The target was Bola-like protein.

Target sequence: MSARTDAEAEQNQITSGVTPDTLTSSLKEKLEATHVEIMDLSGGCGQMYEAIIVSPQFAKKTTLARHRLVNAALKQEIAAIHAWTPKCHTPEEWEKKKAAS

Starting binder sequence: SDAAELERLQSDVFMQLSHPKDQQELFDLVDDAEERGLSLAESAVRFGRFVRRHARRLSRRLRRRIRRLVRRARRRANQ

Predicted starting complex, target first:
């Protein structure tokens, strides 16, 4: 019955507590992120996120290693959502990117 | 270098695979290749198979770049 399925989906969101604010707090805490931008791509349903993440911990890491670091830090949060697209920059790269635009 | 290009293409694929389970499958593929000590050619071939399994989620341009890398890696392995 679809009512049971809807209730389970609602309970997962409540239990996980994943929001742009919780994602931002986790990234600042676990990765020492100095700048975080979170966009909910699911119309406010909290199931699809794109992120810009700026952290000194990305220094001297390949792009794939940065993605691995992010997904490891947020393992519990991203397991509760349907889509996750992080874009990872060092503070130096972020300043250069802003200056070039 | 082909090794640097492989890493860049893997990252580009990651960005087009939005579902965390598919992202983890990519990480597992990369980890398994490293753990086994696979050559660049073997790693590229396995990556190409992964890309074909997820083709509906990947742009035609990205798939084309990956095919070129895989063909080049096979030629170098065969001399």
């Amino acid at each position: 019955m679809s009512a049971r399925t809807d209730a389970e989906a609602e309970q997962n969101q409540i239990t996980s507590g994943v929001t742009p604010d919780t994602l931002t707090s986790s990234l600042k805490e676990k990765l020492e992120a100095t700048h975080v931008e979170i966009m909910d791509l699911s119309g406010g349903c909290g199931q699809m996120y794109e992120a810009i993440i700026v952290s000194p911990q990305f220094a001297k890491k390949t792009t794939l290693a940065r993605h691995r670091l992010v997904n490891a830090a947020l393992k519990q949060e991203i397991a509760a959502i349907h889509a996750w697209t992080p874009k990872c920059h060092t503070p130096e790269e972020w300043e250069k990117k802003k200056a070039a635009s | 270098s082909d090794a640097a290009e492989l890493e860049r293409l893997q990252s580009d694929v990651f960005m087009q695979l939005s579902h965390p389970k598919d992202q983890q499958e990519l990480f597992d593929l990369v980890d398994d290749a490293e753990e086994r000590g696979l050559s660049l050619a073997e790693s590229a071939v396995r990556f190409g198979r992964f890309v074909r399994r997820h083709a509906r989620r990947l742009s035609r341009r990205l798939r084309r770049r990956i095919r070129r890398l895989v063909r080049r890696a096979r030629r170098r392995a065969n001399q």

Every structure and every effect on binding described here was computed, not measured in an experiment.

## Trial 1: P20L and F27Y

The mutant carrying P20L and F27Y looked like a large step backward in predicted binding. Both positions lay in the binder's second helix. In the starting design, Pro20 rested against the target's Ile78, while Phe27 lay across Leu64, His67, Arg68 and Asn71 of a target helix. The mutant could not be placed reliably on the target, so its contacts were unknown, and this trial alone could not divide the blame between the changes. The starting design remained the parent, the best design so far and the basis of the next trial.

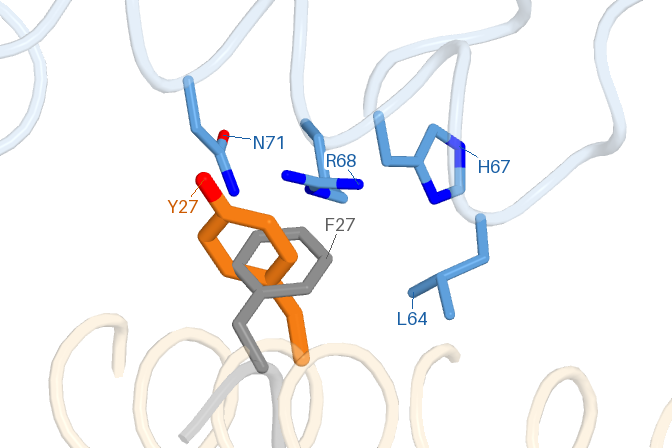
The F27Y change beside target Leu64, His67, Arg68 and Asn71, with the old side chain in gray, the new one in orange and the target's residues in blue. Dashes in these pictures mark polar contacts in a single prediction; the text goes by what most predictions agree on, which may be fewer bonds.

## Trial 2: F27Y

With F27Y alone, the predicted interaction was severely undermined. Again no trustworthy bound structure emerged. Tyrosine differs from phenylalanine only by a hydroxyl group, which lengthens the side chain and is costly to withdraw from water. The result suggested that the site around target Leu64 and His67 accommodated a plain hydrophobic ring much better than one with a polar tip. The change was discarded.

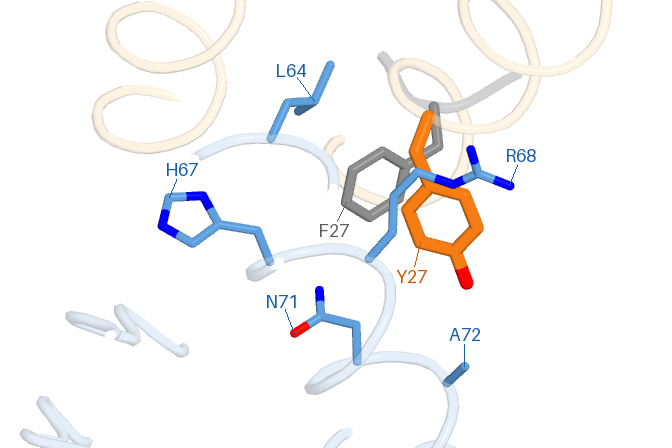
The F27Y change with target Leu64, His67, Arg68, Asn71 and Ala72.

## Trial 3: H19M and F27Y

The model suggested that H19M with F27Y left affinity for the target far lower than before. In the loop after the binder's first helix, His19 only grazed target His82, and methionine did the same.

Binder Tyr27 kept the packing partners of phenylalanine and added hydrogen bonds to target Asn71 and to the backbone of target His67 and Arg68. These contacts did not explain the loss, although trial 2 made tyrosine the likely cause. A hydrogen bond at an interface replaces one to water, so it need not bring a net gain. Neither change was kept.

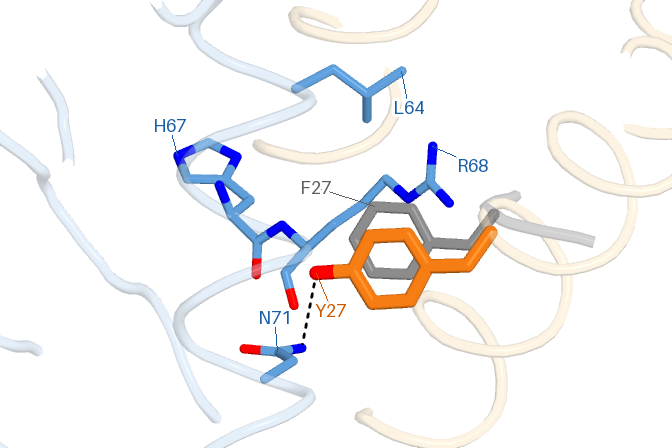
The F27Y change among target Leu64, His67, Arg68 and Asn71.

## Trial 4: S11D

The change was S11D, and the binder's predicted hold on the target became looser. In the binder's first helix, both serine and aspartate sat against target Thr63. The differences lay nearby: binder Phe14 gained contact with target Leu64, while binder Glu7 lost its hydrogen bond to target Thr62. In this parent, a negative charge one helical turn from Glu7 may have disturbed the local fit without sufficient compensation. The parent kept its serine.

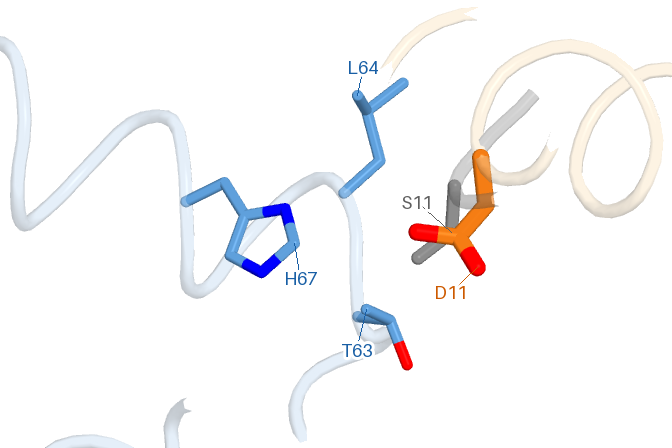
The S11D change with target Thr63, Leu64 and His67.

## Trial 5: S18K and A73V

Bearing S18K and A73V, the binder was predicted to bind more strongly. Ser18, in the binder's loop, had touched target Ala83 and formed a backbone-to-backbone hydrogen bond with Trp84 in a target strand. Lysine gave up the Ala83 contact but preserved the hydrogen bond, which used no side-chain atoms. Position 73, in the binder's fourth helix, had no lasting contact with the target as either alanine or valine.

The contacts offered no reason for the gain, and neither change could be credited alone. Both were carried into the new parent.

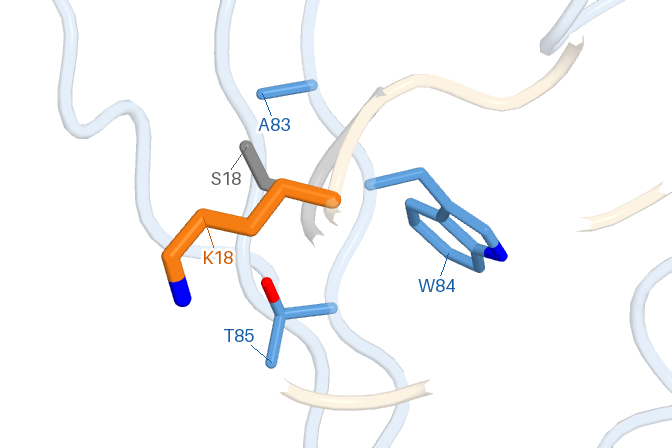
The S18K change beside target Ala83, Trp84 and Thr85.

## Trial 6: F14V and E25D

The mutant with F14V and E25D looked like an improvement in predicted binding. Phe14, in the binder's first helix, had reached target His67, Asn71 and Pro86, whereas the smaller valine settled against Leu64 and His67. Around it, binder Ser11 gained a hydrogen bond to the backbone of target Leu64, binder Met15 met target Thr63, and binder Pro20 met target Trp84.

Removing the bulky ring plausibly let the neighboring residues sit closer. Position 25, in the binder's second helix, made no persistent target contact before or after, but this trial could not exclude a contribution from it. The double mutant became the parent.

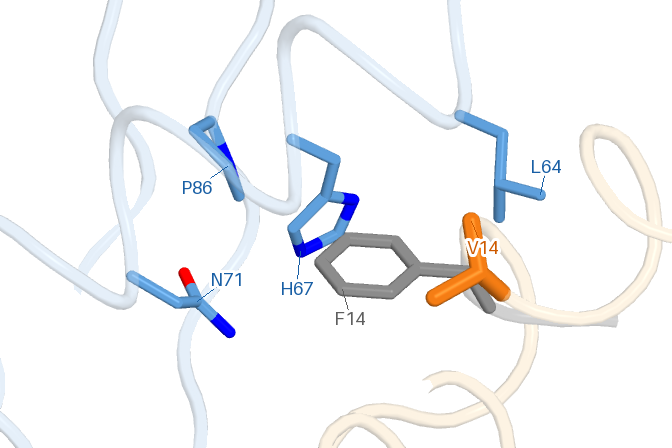
The F14V change with target Leu64, His67, Asn71 and Pro86.

## Trial 7: Q10M and F27K

Owing to Q10M and F27K together, the modelled interaction was greatly weakened. In the parent, Gln10 of the first helix only brushed target Leu64, while binder Phe27 covered a broad patch of the target helix. The mutant had no dependable placement. Lysine was the likelier culprit, since it removed the aromatic face and could put a positive charge near target Arg68, but the changes were not tested separately. Both were dropped.

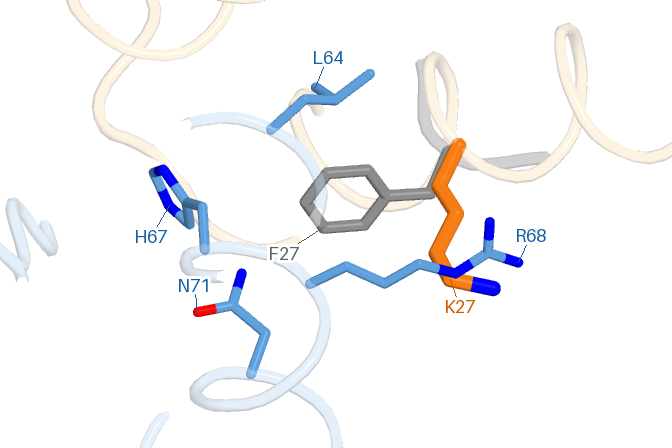
The F27K change, with the variant overlaid on the parent's pose, beside target Leu64, His67, Arg68 and Asn71.

## Trial 8: P20L

The model indicated that P20L left affinity far below that of the parent. Leucine retained proline's contacts with target Ile78 and Trp84. Unlike proline, it has a backbone NH, and a new backbone hydrogen bond appeared with target His82. However, binder Gln23 lost both its hydrogen bond and its packing with target His67.

Proline restricts the backbone and often suits the start of a helix. Its value here may have lain in positioning the second helix, including Gln23 about a turn away. Pro20 was retained.

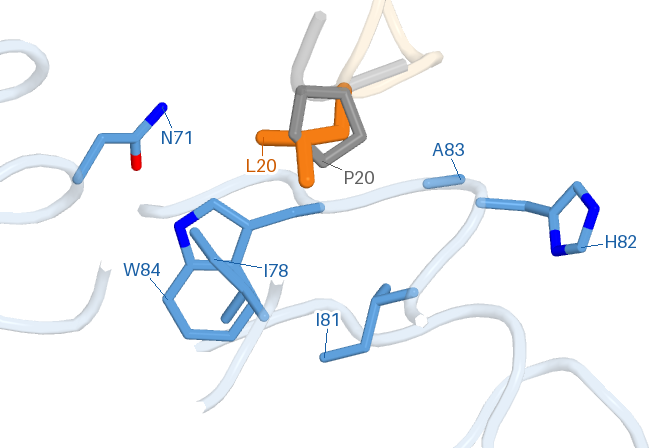
The P20L change with target Ile78, His82, Trp84 and their neighbors.

## Trial 9: V14H

The change was V14H, and the computed hold on the target became much looser. Histidine kept valine's contacts with target Leu64 and His67, reached target Pro86 and formed a hydrogen bond to His67. Meanwhile, binder Met15 and Pro20 lost their contacts with target Thr63 and Trp84, respectively, and binder Gln23 lost its hydrogen bond to target His67.

As with phenylalanine, a ring at position 14 seemed to extend its own reach at the expense of its neighbors. The parent was unchanged.

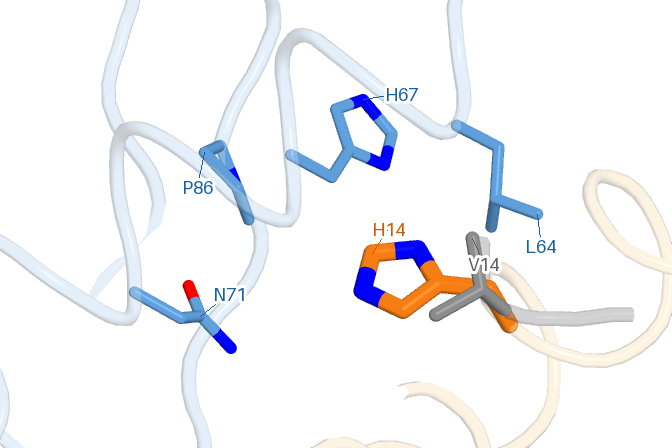
The V14H change among target Leu64, His67, Asn71 and Pro86.

## Trial 10: V14F and K18T

Carrying V14F and K18T, the binder was expected to bind less strongly. Binder Thr18 maintained the backbone hydrogen bond with target Trp84 and touched target Ala83, much as serine had. Binder Phe14 returned to target His67, Asn71 and Pro86, and the contacts that binder Ser11, Met15 and Pro20 had gained in trial 6 disappeared. This reversal pointed toward the bulk of phenylalanine, although threonine's share was unknown. Neither change was adopted.

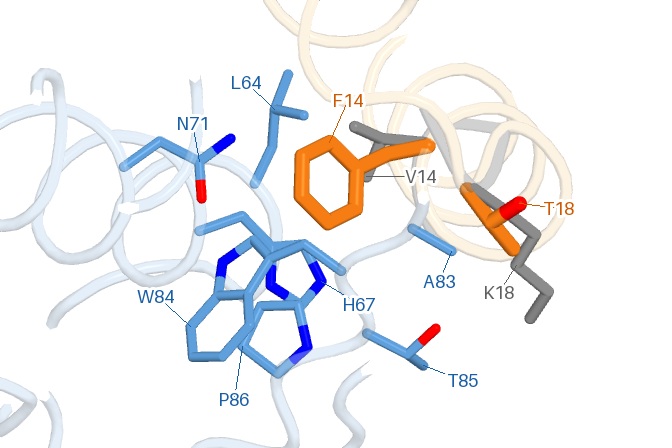
The V14F and K18T changes with target Leu64, His67, Asn71 and Ala83 through Pro86.

## Trial 11: P20Q and F27S

The mutant combining P20Q and F27S looked like a major setback in the prediction. The parent's Pro20 had lain against target Ile78 and Trp84, and its Phe27 against the target helix. No reliable complex was obtained for the mutant. Putting polar side chains at both sites probably sacrificed hydrophobic packing along with proline's rigidity, but the separate costs could not be assigned. The parent stayed as it was.

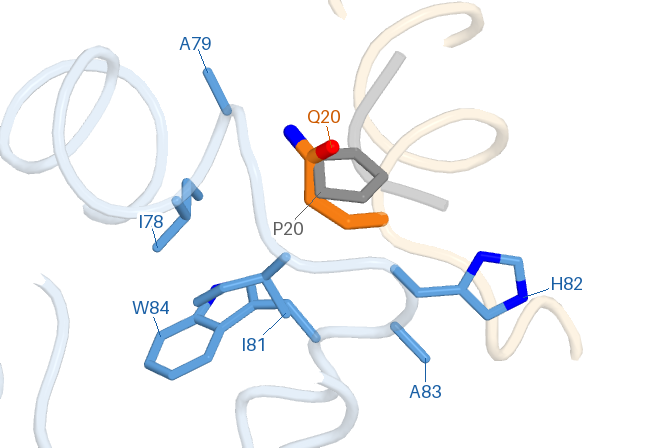
The P20Q change near target Ile78, Ile81, His82 and Trp84.

## Trial 12: S11D

With S11D made in the current parent, the predicted interaction was reinforced. Aspartate preserved serine's contact with target Thr63 and its hydrogen bond to the backbone of target Leu64. In addition, Leu26 and Val30 of the binder's second helix closed onto Leu64.

The same change had been unfavorable in trial 4, before S18K, A73V, F14V and E25D were present and when position 11 lacked that hydrogen bond. A carboxylate is a good acceptor for a backbone NH, so aspartate may have paid off only once it was positioned to reach one. The value of a change thus depended on the sequence around it. Asp11 was carried into the new parent.

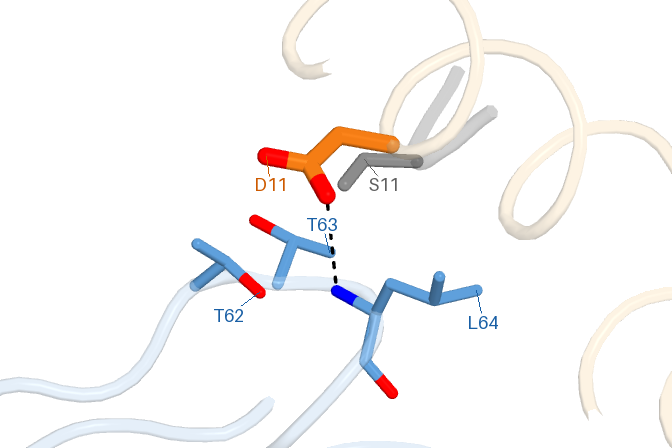
The S11D change beside target Thr62, Thr63 and Leu64.

## Trial 13: F27D and D31N

The model suggested that F27D with D31N left affinity much lower than before. Binder Asp27 formed a salt bridge with target Arg68 but abandoned the ring's contacts with target Leu64, His67 and Asn71. One turn along the second helix, binder Asn31 offered Arg68 a hydrogen bond in place of the former salt bridge. Binder Gln23 also lost its grip on target His67. The relocated charge pair apparently could not replace broad aromatic packing, though neither change was isolated. Both were rejected.

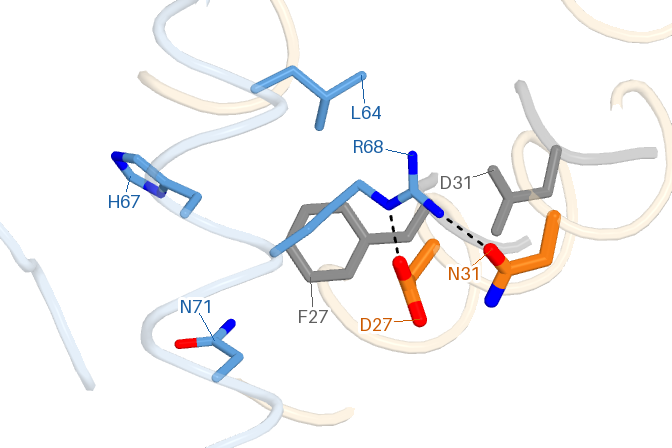
The F27D and D31N changes with target Leu64, His67, Arg68 and Asn71.

## Trial 14: H19N and P20N

The changes were H19N and P20N, and the predicted hold became far looser. In the parent, His19 had only a glancing contact with target His82, and Pro20 rested on target Ile78. The mutant's position was too uncertain for its contacts to be read. Loss of proline's backbone constraint was a reasonable explanation, in keeping with trial 8, but an effect of H19N remained possible. Neither change was carried forward.

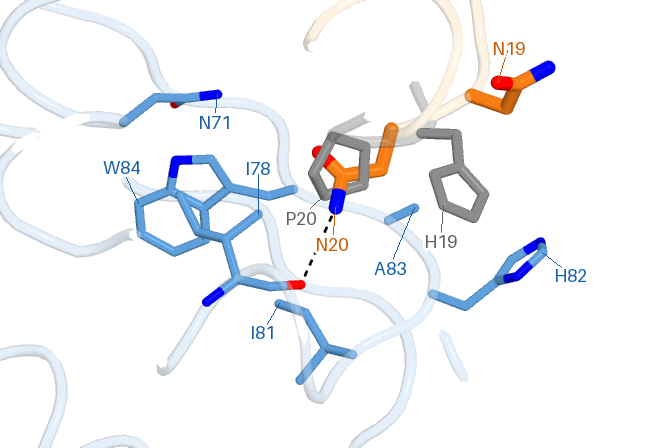
The H19N and P20N changes near target Ile78, His82, Ala83 and Trp84.

## Trial 15: D31I

Bearing D31I, the binder was predicted to bind with about the same strength. Isoleucine could not keep aspartate's salt bridge with target Arg68, but it still lay against that residue. Salt bridges near a protein's surface often contribute little because water competes for both charges, and packing against the arginine's hydrocarbon portion may have served about as well. With no clear gain, the parent kept Asp31.

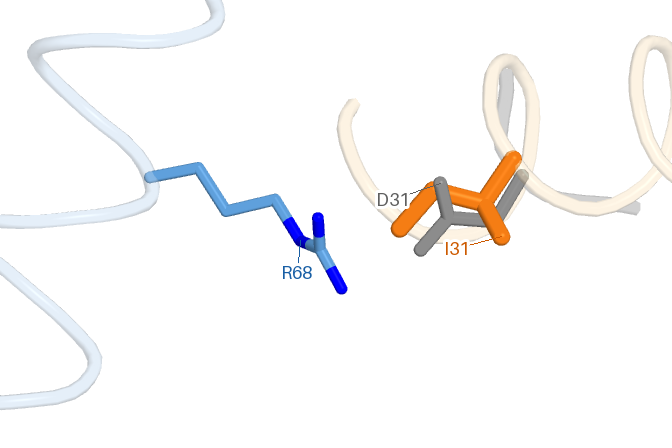
The D31I change beside target Arg68.

## Trial 16: V14F

The V14F mutant looked like a large step backward in computed binding. Phenylalanine kept contact with target Leu64 and His67 and added target Pro86. However, binder Met15 parted from target Thr63, and binder Gln23 lost its hydrogen bond and packing with target His67. This trial isolated the comparison of valine with phenylalanine, and it supported the inference that a large side chain here interfered with the surrounding fit. Val14 stayed.

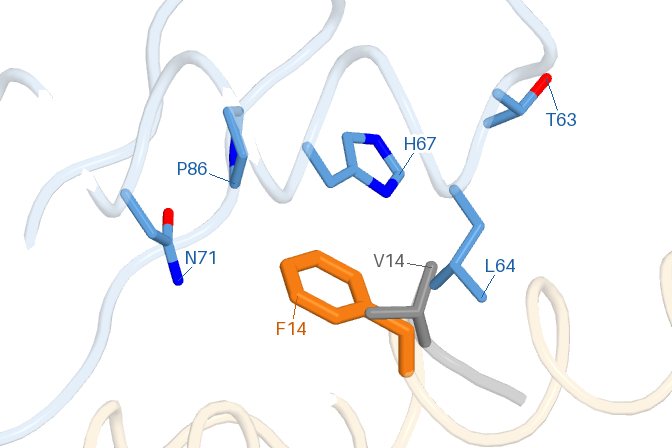
The V14F change with target Thr63, Leu64, His67, Asn71 and Pro86.

## The resulting design

The best design came from trial 12 and carried S11D, F14V, S18K, E25D and A73V. Its predicted binding was far better than that of the starting design, and its interface was modelled with confidence.

Final binder sequence: SDAAELERLQDDVVMQLKHPKDQQDLFDLVDDAEERGLSLAESAVRFGRFVRRHARRLSRRLRRRIRRLVRRVRRRANQ

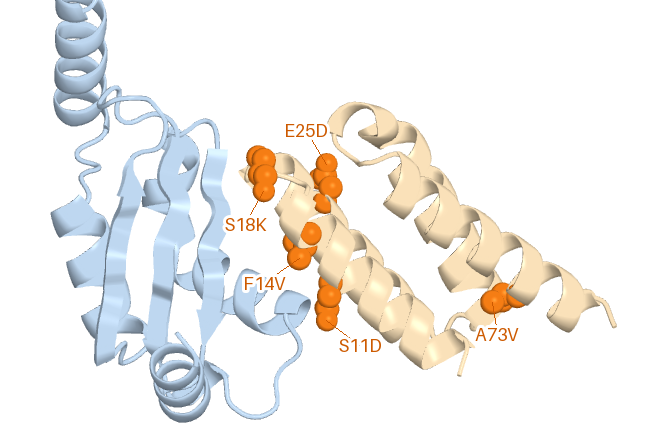
The whole final complex, with the target in pale blue, the binder in pale orange and the side chains that differ from the start as orange spheres.

## What the predictions favored

The predictions favored a binder that covered the target helix from Thr63 to Asn71 while holding the target strand at Trp84. On the binder's first helix, this called for a small hydrophobic valine at position 14, against target Leu64 and His67. Aspartate was preferred at binder position 11, but only in the background where it could bond to the backbone of target Leu64. Position 18 in the binder's loop supplied a backbone hydrogen bond to target Trp84 with every side chain tried. The individual merits of binder Lys18, Asp25 and Val73 were never established.

On the binder's second helix, the favored arrangement had a rigid proline at position 20 beside target Ile78, and a nonpolar phenylalanine ring at position 27 across target Leu64, His67, Arg68 and Asn71. Binder Leu26 and Val30 added hydrophobic cover for Leu64. Binder Gln23 was never varied, but it bonded to target His67, Asn71 and the Trp84 backbone, and loss of its His67 bond repeatedly accompanied much weaker predicted binding. Binder position 31 accepted either aspartate or isoleucine against target Arg68.

The changes to avoid in the binder, according to the predictions, were rings at position 14, replacement of Pro20, and polar or charged groups at position 27, even the hydroxyl of tyrosine.